# Shaping a minibinder around a target tryptophan

A tryptophan, with its broad, flat indole ring, stands out in this site on a ketopantoate reductase C-terminal domain-containing protein from Streptomycetaceae. Around it lie aliphatic and charged side chains, which faced a 70-residue helical minibinder. Every structure and outcome below was computed, and no binding was measured.

Target sequence: MINRDISLRLAAGRGRLVTQLADAAASWGGQVPEDPGITELADLLEAAANGVPARPGDPGPNPRTLLAGAVEDLRAAARLGGLLPAVTLWHLQRAIDQEHTAHQQNTAPARRLGNGR

Starting binder: QKLKLDLSKKQLEVLSKALGMPIERVEEQVKILIHLYSNPSFRKKRKISKKTVEIIIKEIQSFLKKKLGV

Structure prediction before any mutation:
């Protein structure tokens, strides 16, 4: 049973996170449709993940692995279909966090302690 | 520290089916939720309030109670 006020706040939060994920998908080269659904965003980020080279030997999570994790969270959110709205929102936020880290790692030089320049 | 998400294997299986995730992945996410509940610095970094974490945990508990009658 969902409190109606909580449900309205969760719907507003969902919209913001979907917008953020749409911007993320576009930043990876996706052609984001108008009013995208969570499944469409997952498909776009999955395509992006497949285009990121694997980086063997890197001890931390690489951008490909992080995008794959984001896709898994989006698939879970889509599967819930509003059944568990707070859990859905949490999965959307996890996907955003993983994509954000992937983006930072993908755009940064592959050097960690480099004192270049 | 009032809320607990100490889930049985059967409860984890119900969540696994609902999320479409393996049980091991559900266990990891439950651990993250417990950490968010107990750690203010972690909540601040993730920009999520303790109240929101409590809502998520209570939603899971209510869902499991409906599915399993407990």
């Amino acid at each position: 049973m969902i409190n109606r006020d909580i449900s309205l706040r969760l719907a507003a939060g969902r919209g913001r996170l979907v917008t953020q994920l749409a911007d993320a998908a576009a930043s990876w080269g996706g052609q984001v449709p108008e009013d995208p659904g969570i499944t469409e965003l997952a498909d776009l980020l999955e395509a992006a993940a497949n285009g990121v080279p694997a980086r063997p030997g890197d001890p931390g999570p690489n951008p490909r692995t992080l995008l794959a994790g984001a896709v898994e969270d989006l698939r879970a959110a889509a599967r819930l279909g509003g059944l568990l709205p707070a859990v859905t929102l949490w999965h959307l936020q996890r996907a955003i966090d993983q994509e954000h880290t992937a983006h930072q790692q993908n755009t940064a030089p592959a050097r960690r302690l480099g004192n270049g320049r | 520290q009032k809320l607990k998400l100490d889930l049985s294997k059967k409860q984890l299986e119900v969540l696994s089916k609902a999320l479409g995730m393996p049980i091991e992945r559900v266990e990891e996410q439950v651990k993250i939720l417990i950490h968010l509940y107990s750690n203010p610095s972690f909540r601040k970094k993730r920009k999520i309030s303790k109240k929101t974490v409590e809502i998520i945990i209570k939603e899971i508990q209510s869902f499991l109670k409906k599915k399993l009658g407990v």

Each variant carried substitutions in the binder and was compared with the running best, initially the starting design.

## 1. I55Y and K66E

In binder helix 4, I55 packed against target I6, while K66 had no lasting target contact. Together, I55Y and K66E were predicted to impair binding. Y55 reached target I2 and A86 as well as I6, and E66 stayed free, so the added contacts did not explain the loss.

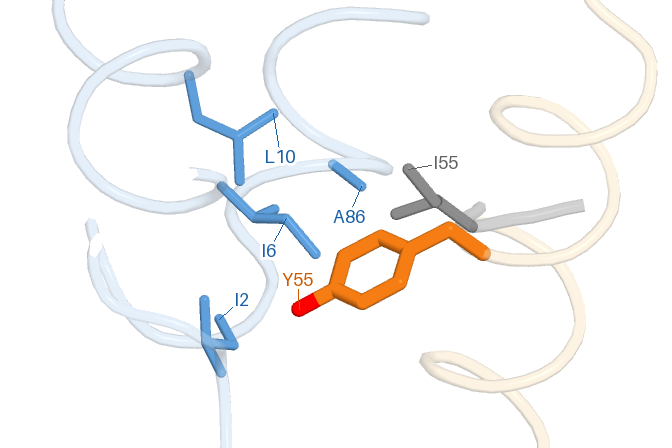
I55Y near target I2, I6 and A86, with the old side chain gray, the new one orange and target residues blue. Here and below, any dashes link polar atoms that lie close in one sampled model; a bond that most other predictions lack is treated as absent in the text.

## 2. I56L and F63W

Also in helix 4, I56 rested on target A86 and W90, and F63 on target L83 and L84. Predicted binding was greatly impaired, and no reliable bound arrangement emerged. Both substitutions preserved hydrophobicity, suggesting that shape mattered at one or both positions.

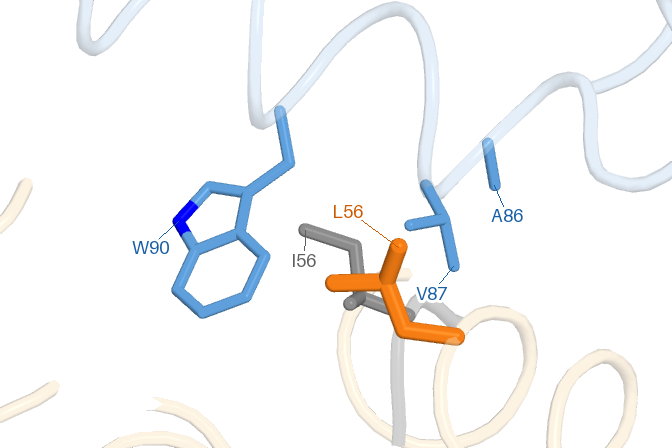
I56L beside target A86, V87 and W90.

## 3. M21N and E59Y

Binder loop residue M21 touched target E72 and H91. E59, in helix 4, lay against target L84, P85 and A86 and hydrogen-bonded to the backbone of A86 and V87. The pair was predicted to impair binding severely, leaving the binder's placement uncertain. A carboxylate suits exposed backbone NH groups, an arrangement tyrosine probably could not reproduce, though the shorter, polar N21 may also have contributed.

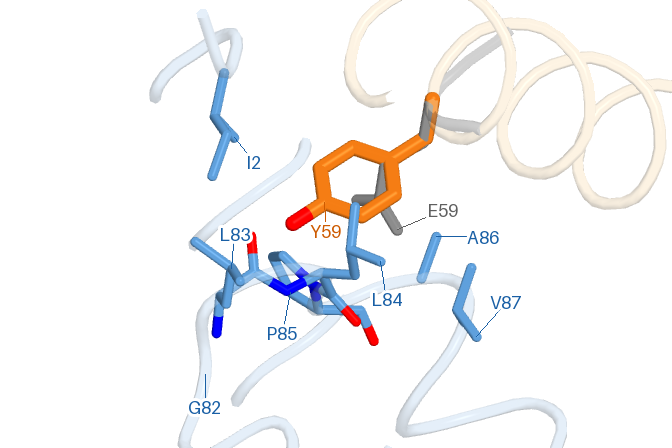
E59Y overlaid on the running best's pose, near target L84, P85, A86 and V87.

## 4. L33M and F63I

L33, in binder helix 2, packed against target W90, while F63 covered target L83 and L84. Modelled binding was much impaired, with no dependable pose. Flexible methionine may have fitted the indole less well, or isoleucine may have covered the leucines poorly.

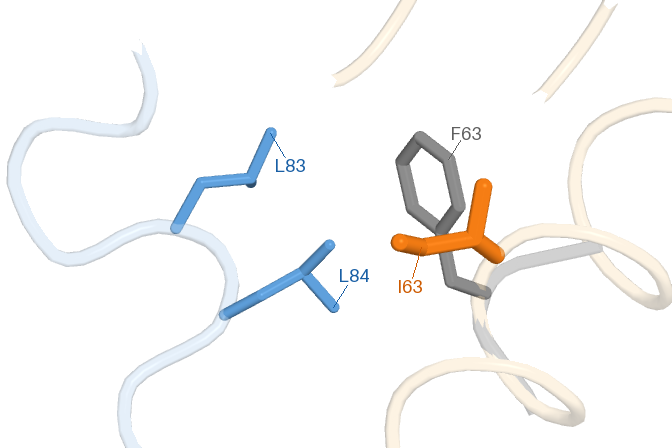
F63I overlaid on the running best's pose, beside target L83 and L84.

## 5. I60K and F63Y

These helix 4 residues met a nonpolar patch, I60 touching target V87 and F63 the neighboring leucines. A large impairment of binding was predicted, and the complex could not be modelled with confidence. Burying a charge or hydroxyl here could be costly, although tryptophan and isoleucine at 63 had also accompanied losses, pointing to shape as well.

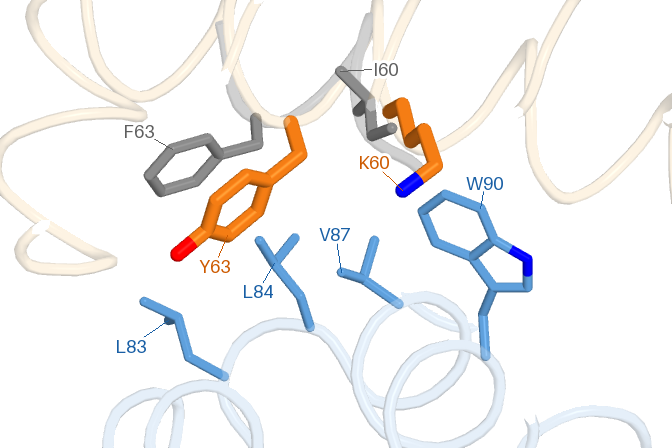
I60K and F63Y overlaid on the running best's pose, near target L83, L84, V87 and W90.

## 6. A18R and K66R

A18, in binder helix 1, only grazed target R79 and L80, and K66 had no regular partner. This variant was predicted to impair binding sharply and yielded no trustworthy pose. Arginine at 18 plausibly brought both crowding and repulsion from target R79, though K66R was not tested separately.

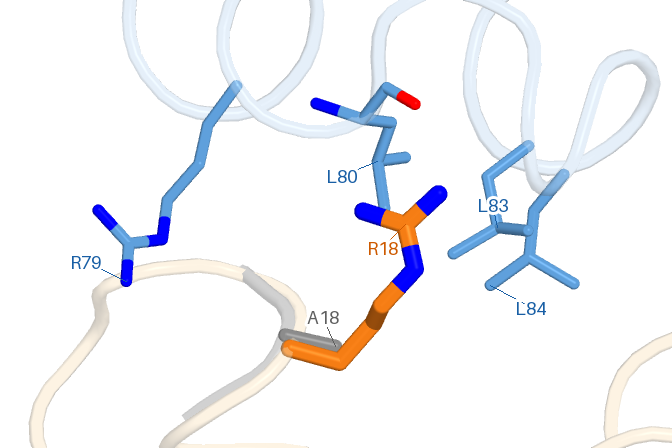
A18R overlaid on the running best's pose, near target R79, L80, L83 and L84.

## 7. I32Y and I56M

I32, in binder helix 2, brushed target W90 and R94, while I56 sat against target A86 and W90. The substitutions were predicted to impair binding. Y32 packed on W90 and M56 added target V87, but binder L33 lost W90 and binder F63 lost target L83. The new side chains may have gained contacts at their neighbors' expense.

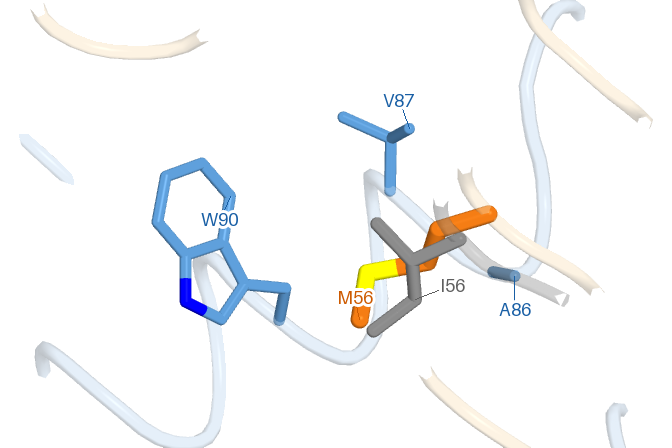
I56M beside target A86, V87 and W90.

## 8. L19K and L33F

L19, in binder helix 1, nestled against target A76, L80 and H91, and L33 against target W90. The prediction was for greatly impaired binding, without a well-defined complex. Lysine may have been hard to bury in that largely nonpolar spot, and phenylalanine may have fitted poorly against the indole.

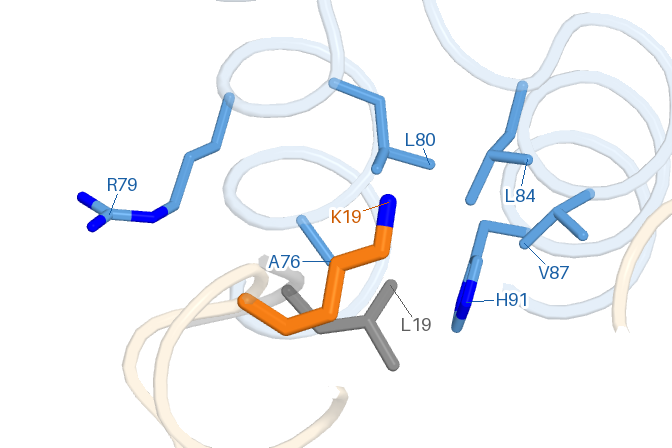
L19K overlaid on the running best's pose, near target A76, L80 and H91.

## 9. R25N and L33M

In binder helix 2, R25 formed a salt bridge with target E72, and L33 touched target W90. Binding was predicted to be heavily impaired, and the binder found no convincing position. Short, neutral asparagine could not form that salt bridge, but L33M had already accompanied a large loss, so either could have been responsible.

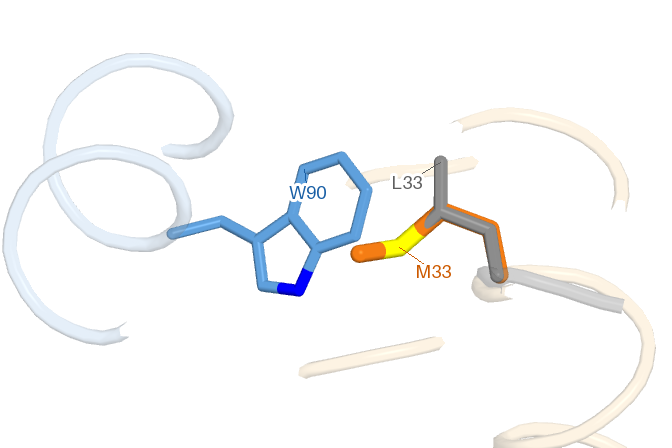
L33M overlaid on the running best's pose, beside target W90.

## 10. M21L and L33S

Binder M21 lay against target E72 and H91, and binder L33 against target W90. Computed binding was greatly impaired. L21 kept E72 but exchanged H91 for target A76, while S33 made no lasting contact. Serine was probably too small to cover the indole, although the altered loop packing could also have mattered.

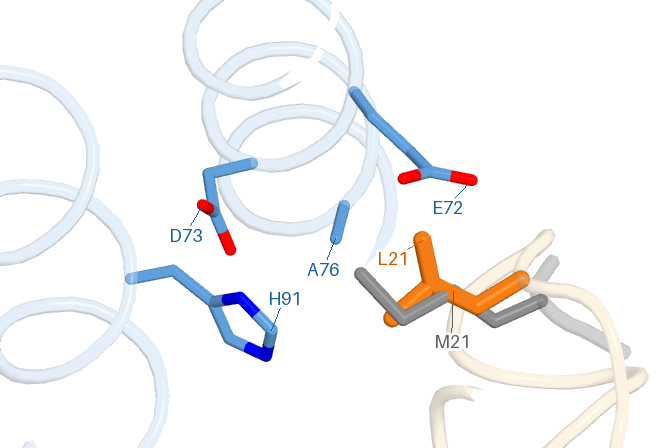
M21L among target E72, D73, A76 and H91.

## 11. Q29L and Y37E

In binder helix 2, Q29 packed against target W90 and R94, while Y37 had no persistent target contact. The pair was predicted to improve binding and became the running best. L29 packed on W90, E37 remained free of the target, and binder L19 lost target A76. Leucine plausibly suited the indole better than a polar amide, though an indirect benefit from Y37E could not be excluded.

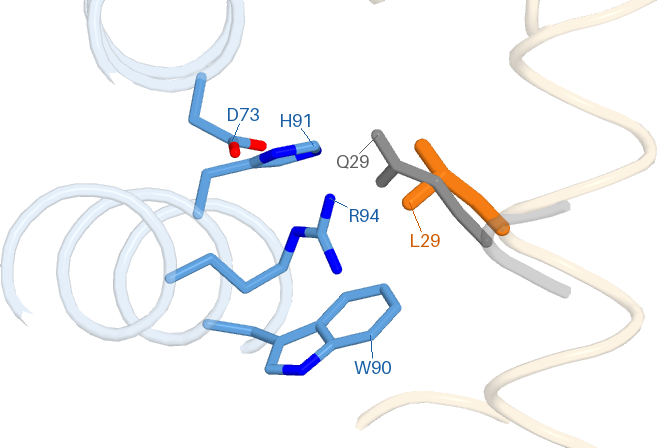
Q29L near target W90, H91 and R94.

## 12. M21W and I56Y

Binder M21 now touched only target E72, and I56 still met target A86 and W90. Introducing the two aromatics was predicted to impair binding severely, with no credible pose. Crowding was possible, but smaller replacements at both positions had also accompanied losses, suggesting a need for particular shapes.

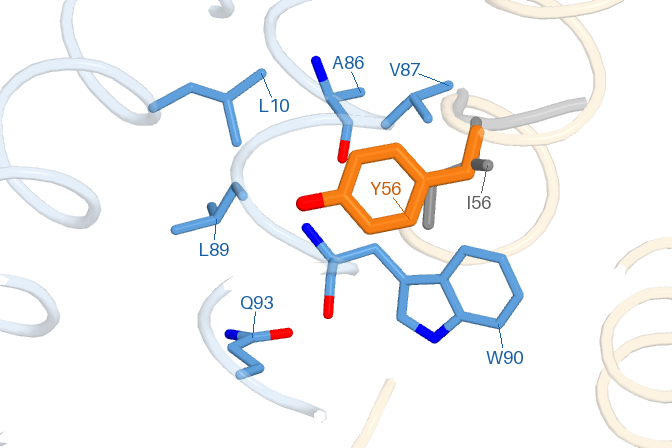
I56Y overlaid on the running best's pose, near target A86, V87 and W90.

## 13. K45R and E59W

K45, in binder helix 3, had no regular target contact, whereas E59 hydrogen-bonded to the backbone of target A86 and V87. Predicted binding was again much impaired, and the pose was unresolved. Tryptophan, like tyrosine before it, lacked the carboxylate that probably secured this backbone.

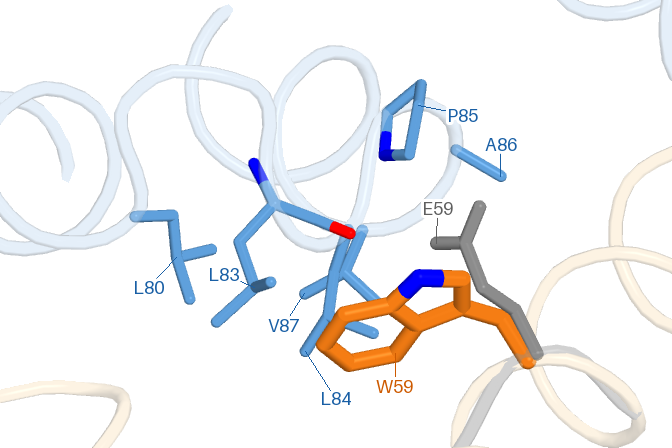
E59W overlaid on the running best's pose, near target L84, P85, A86 and V87.

## 14. I32E and K45R

Binder I32 by now packed on target W90, while K45 had no steady partner. This combination was predicted to improve binding and was carried forward. E32 kept the W90 contact and formed a salt bridge with target R94, although binder R46 also came near that like charge. R45 made no lasting contact, making the salt bridge the likelier, but unproven, source of the gain. The tolerance of K45R here also implicated E59W in the previous loss.

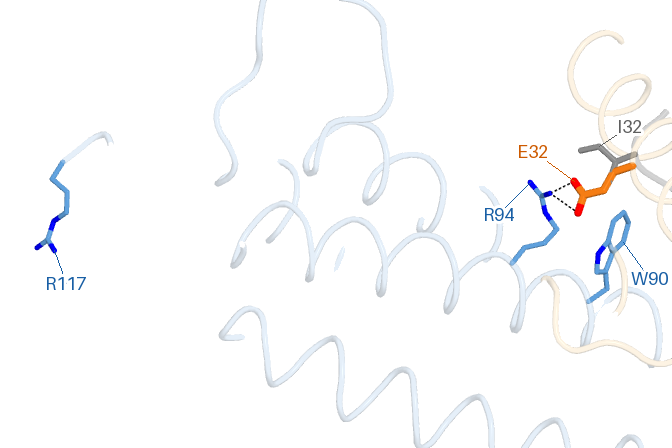
I32E near target W90, R94 and R117.

## 15. R25Y and I60F

Binder R25 packed and formed a salt bridge with target E72 while lying near the like charge of target R94. Binder I60 touched target V87. Impaired binding was predicted, and the pose shifted. Y25 packed and hydrogen-bonded with target H91, and F60 met target L84. Binder L19 left target L80 and H91 for L84, binder G20 replaced K17 in the backbone hydrogen bond to target R79, and binder M21 gained target A76. These contacts apparently did not compensate for the lost salt bridge and packing.

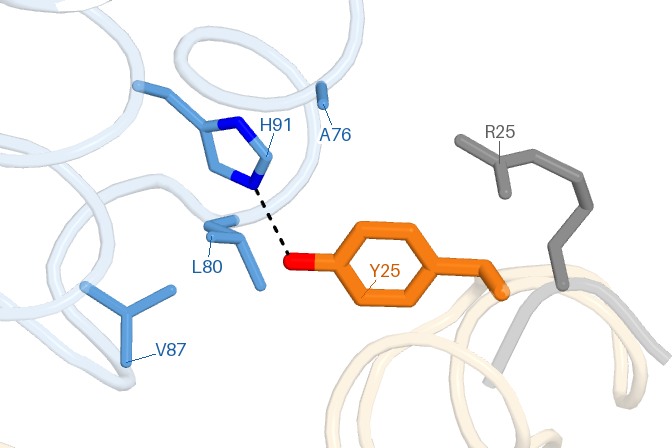
R25Y near target A76, L80, V87 and H91, with the earlier binder overlaid on the variant's pose.

## 16. R25A and E59I

Binder R25 paired with target E72, and binder E59 with the backbone of target A86 and V87. The substitutions were predicted to impair binding greatly, leaving no reliable placement. Neither nonpolar replacement could make those polar bonds, a likely explanation for the loss.

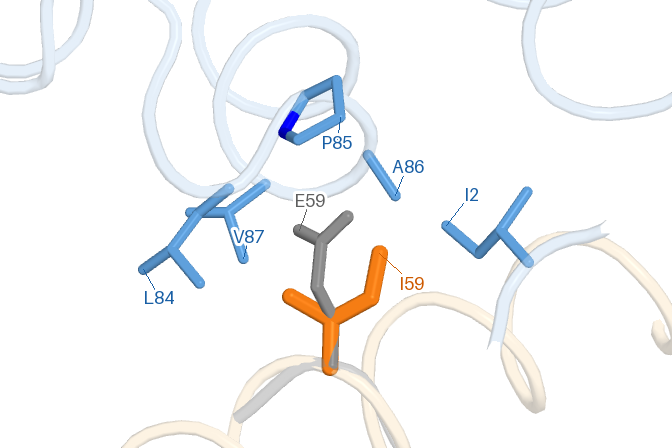
E59I overlaid on the running best's pose, near target L84, P85, A86 and V87.

## What the target wants from a binder

The overall best was variant 14, carrying Q29L, I32E, Y37E and K45R. It was predicted to improve binding greatly over the start, with a confidently modelled interface.

Final binder: QKLKLDLSKKQLEVLSKALGMPIERVEELVKELIHLESNPSFRKRRKISKKTVEIIIKEIQSFLKKKLGV

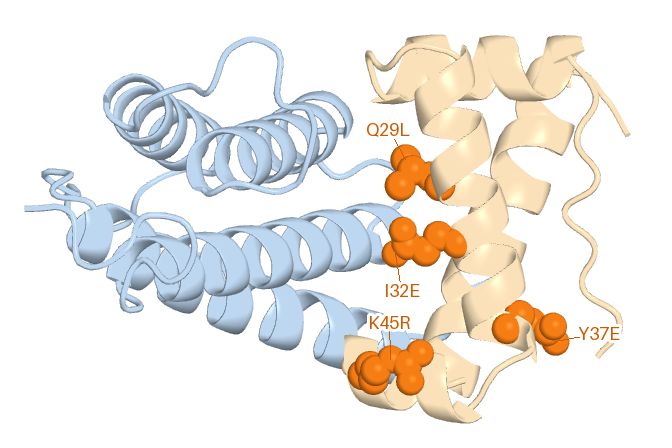
The final complex, with the target pale blue, the binder pale orange and the substituted side chains as orange spheres.

The predictions favored aliphatic packing around target W90, supplied by binder L29, L33, L36 and I56, with E32 at the edge pairing with target R94. Nonpolar coverage continued with binder L19 on target L80 and H91, I55 on target I6, I60 on target V87, and F63 on target L83 and L84.

The favored polar contacts were a carboxylate at binder 59 for the backbone of target A86 and V87, and arginine at binder 25 for target E72. Binder M21 also packed on E72, and the backbone of binder K17 bonded to target R79.

Because substitutions came in pairs, individual preferences remained inferences. The predictions argued against removing those charged partners, placing lysine at binder 19 or 60, or putting arginine at binder 18. They also disfavored reshaping binder 21, 33, 56 or 63, where even conservative replacements accompanied losses.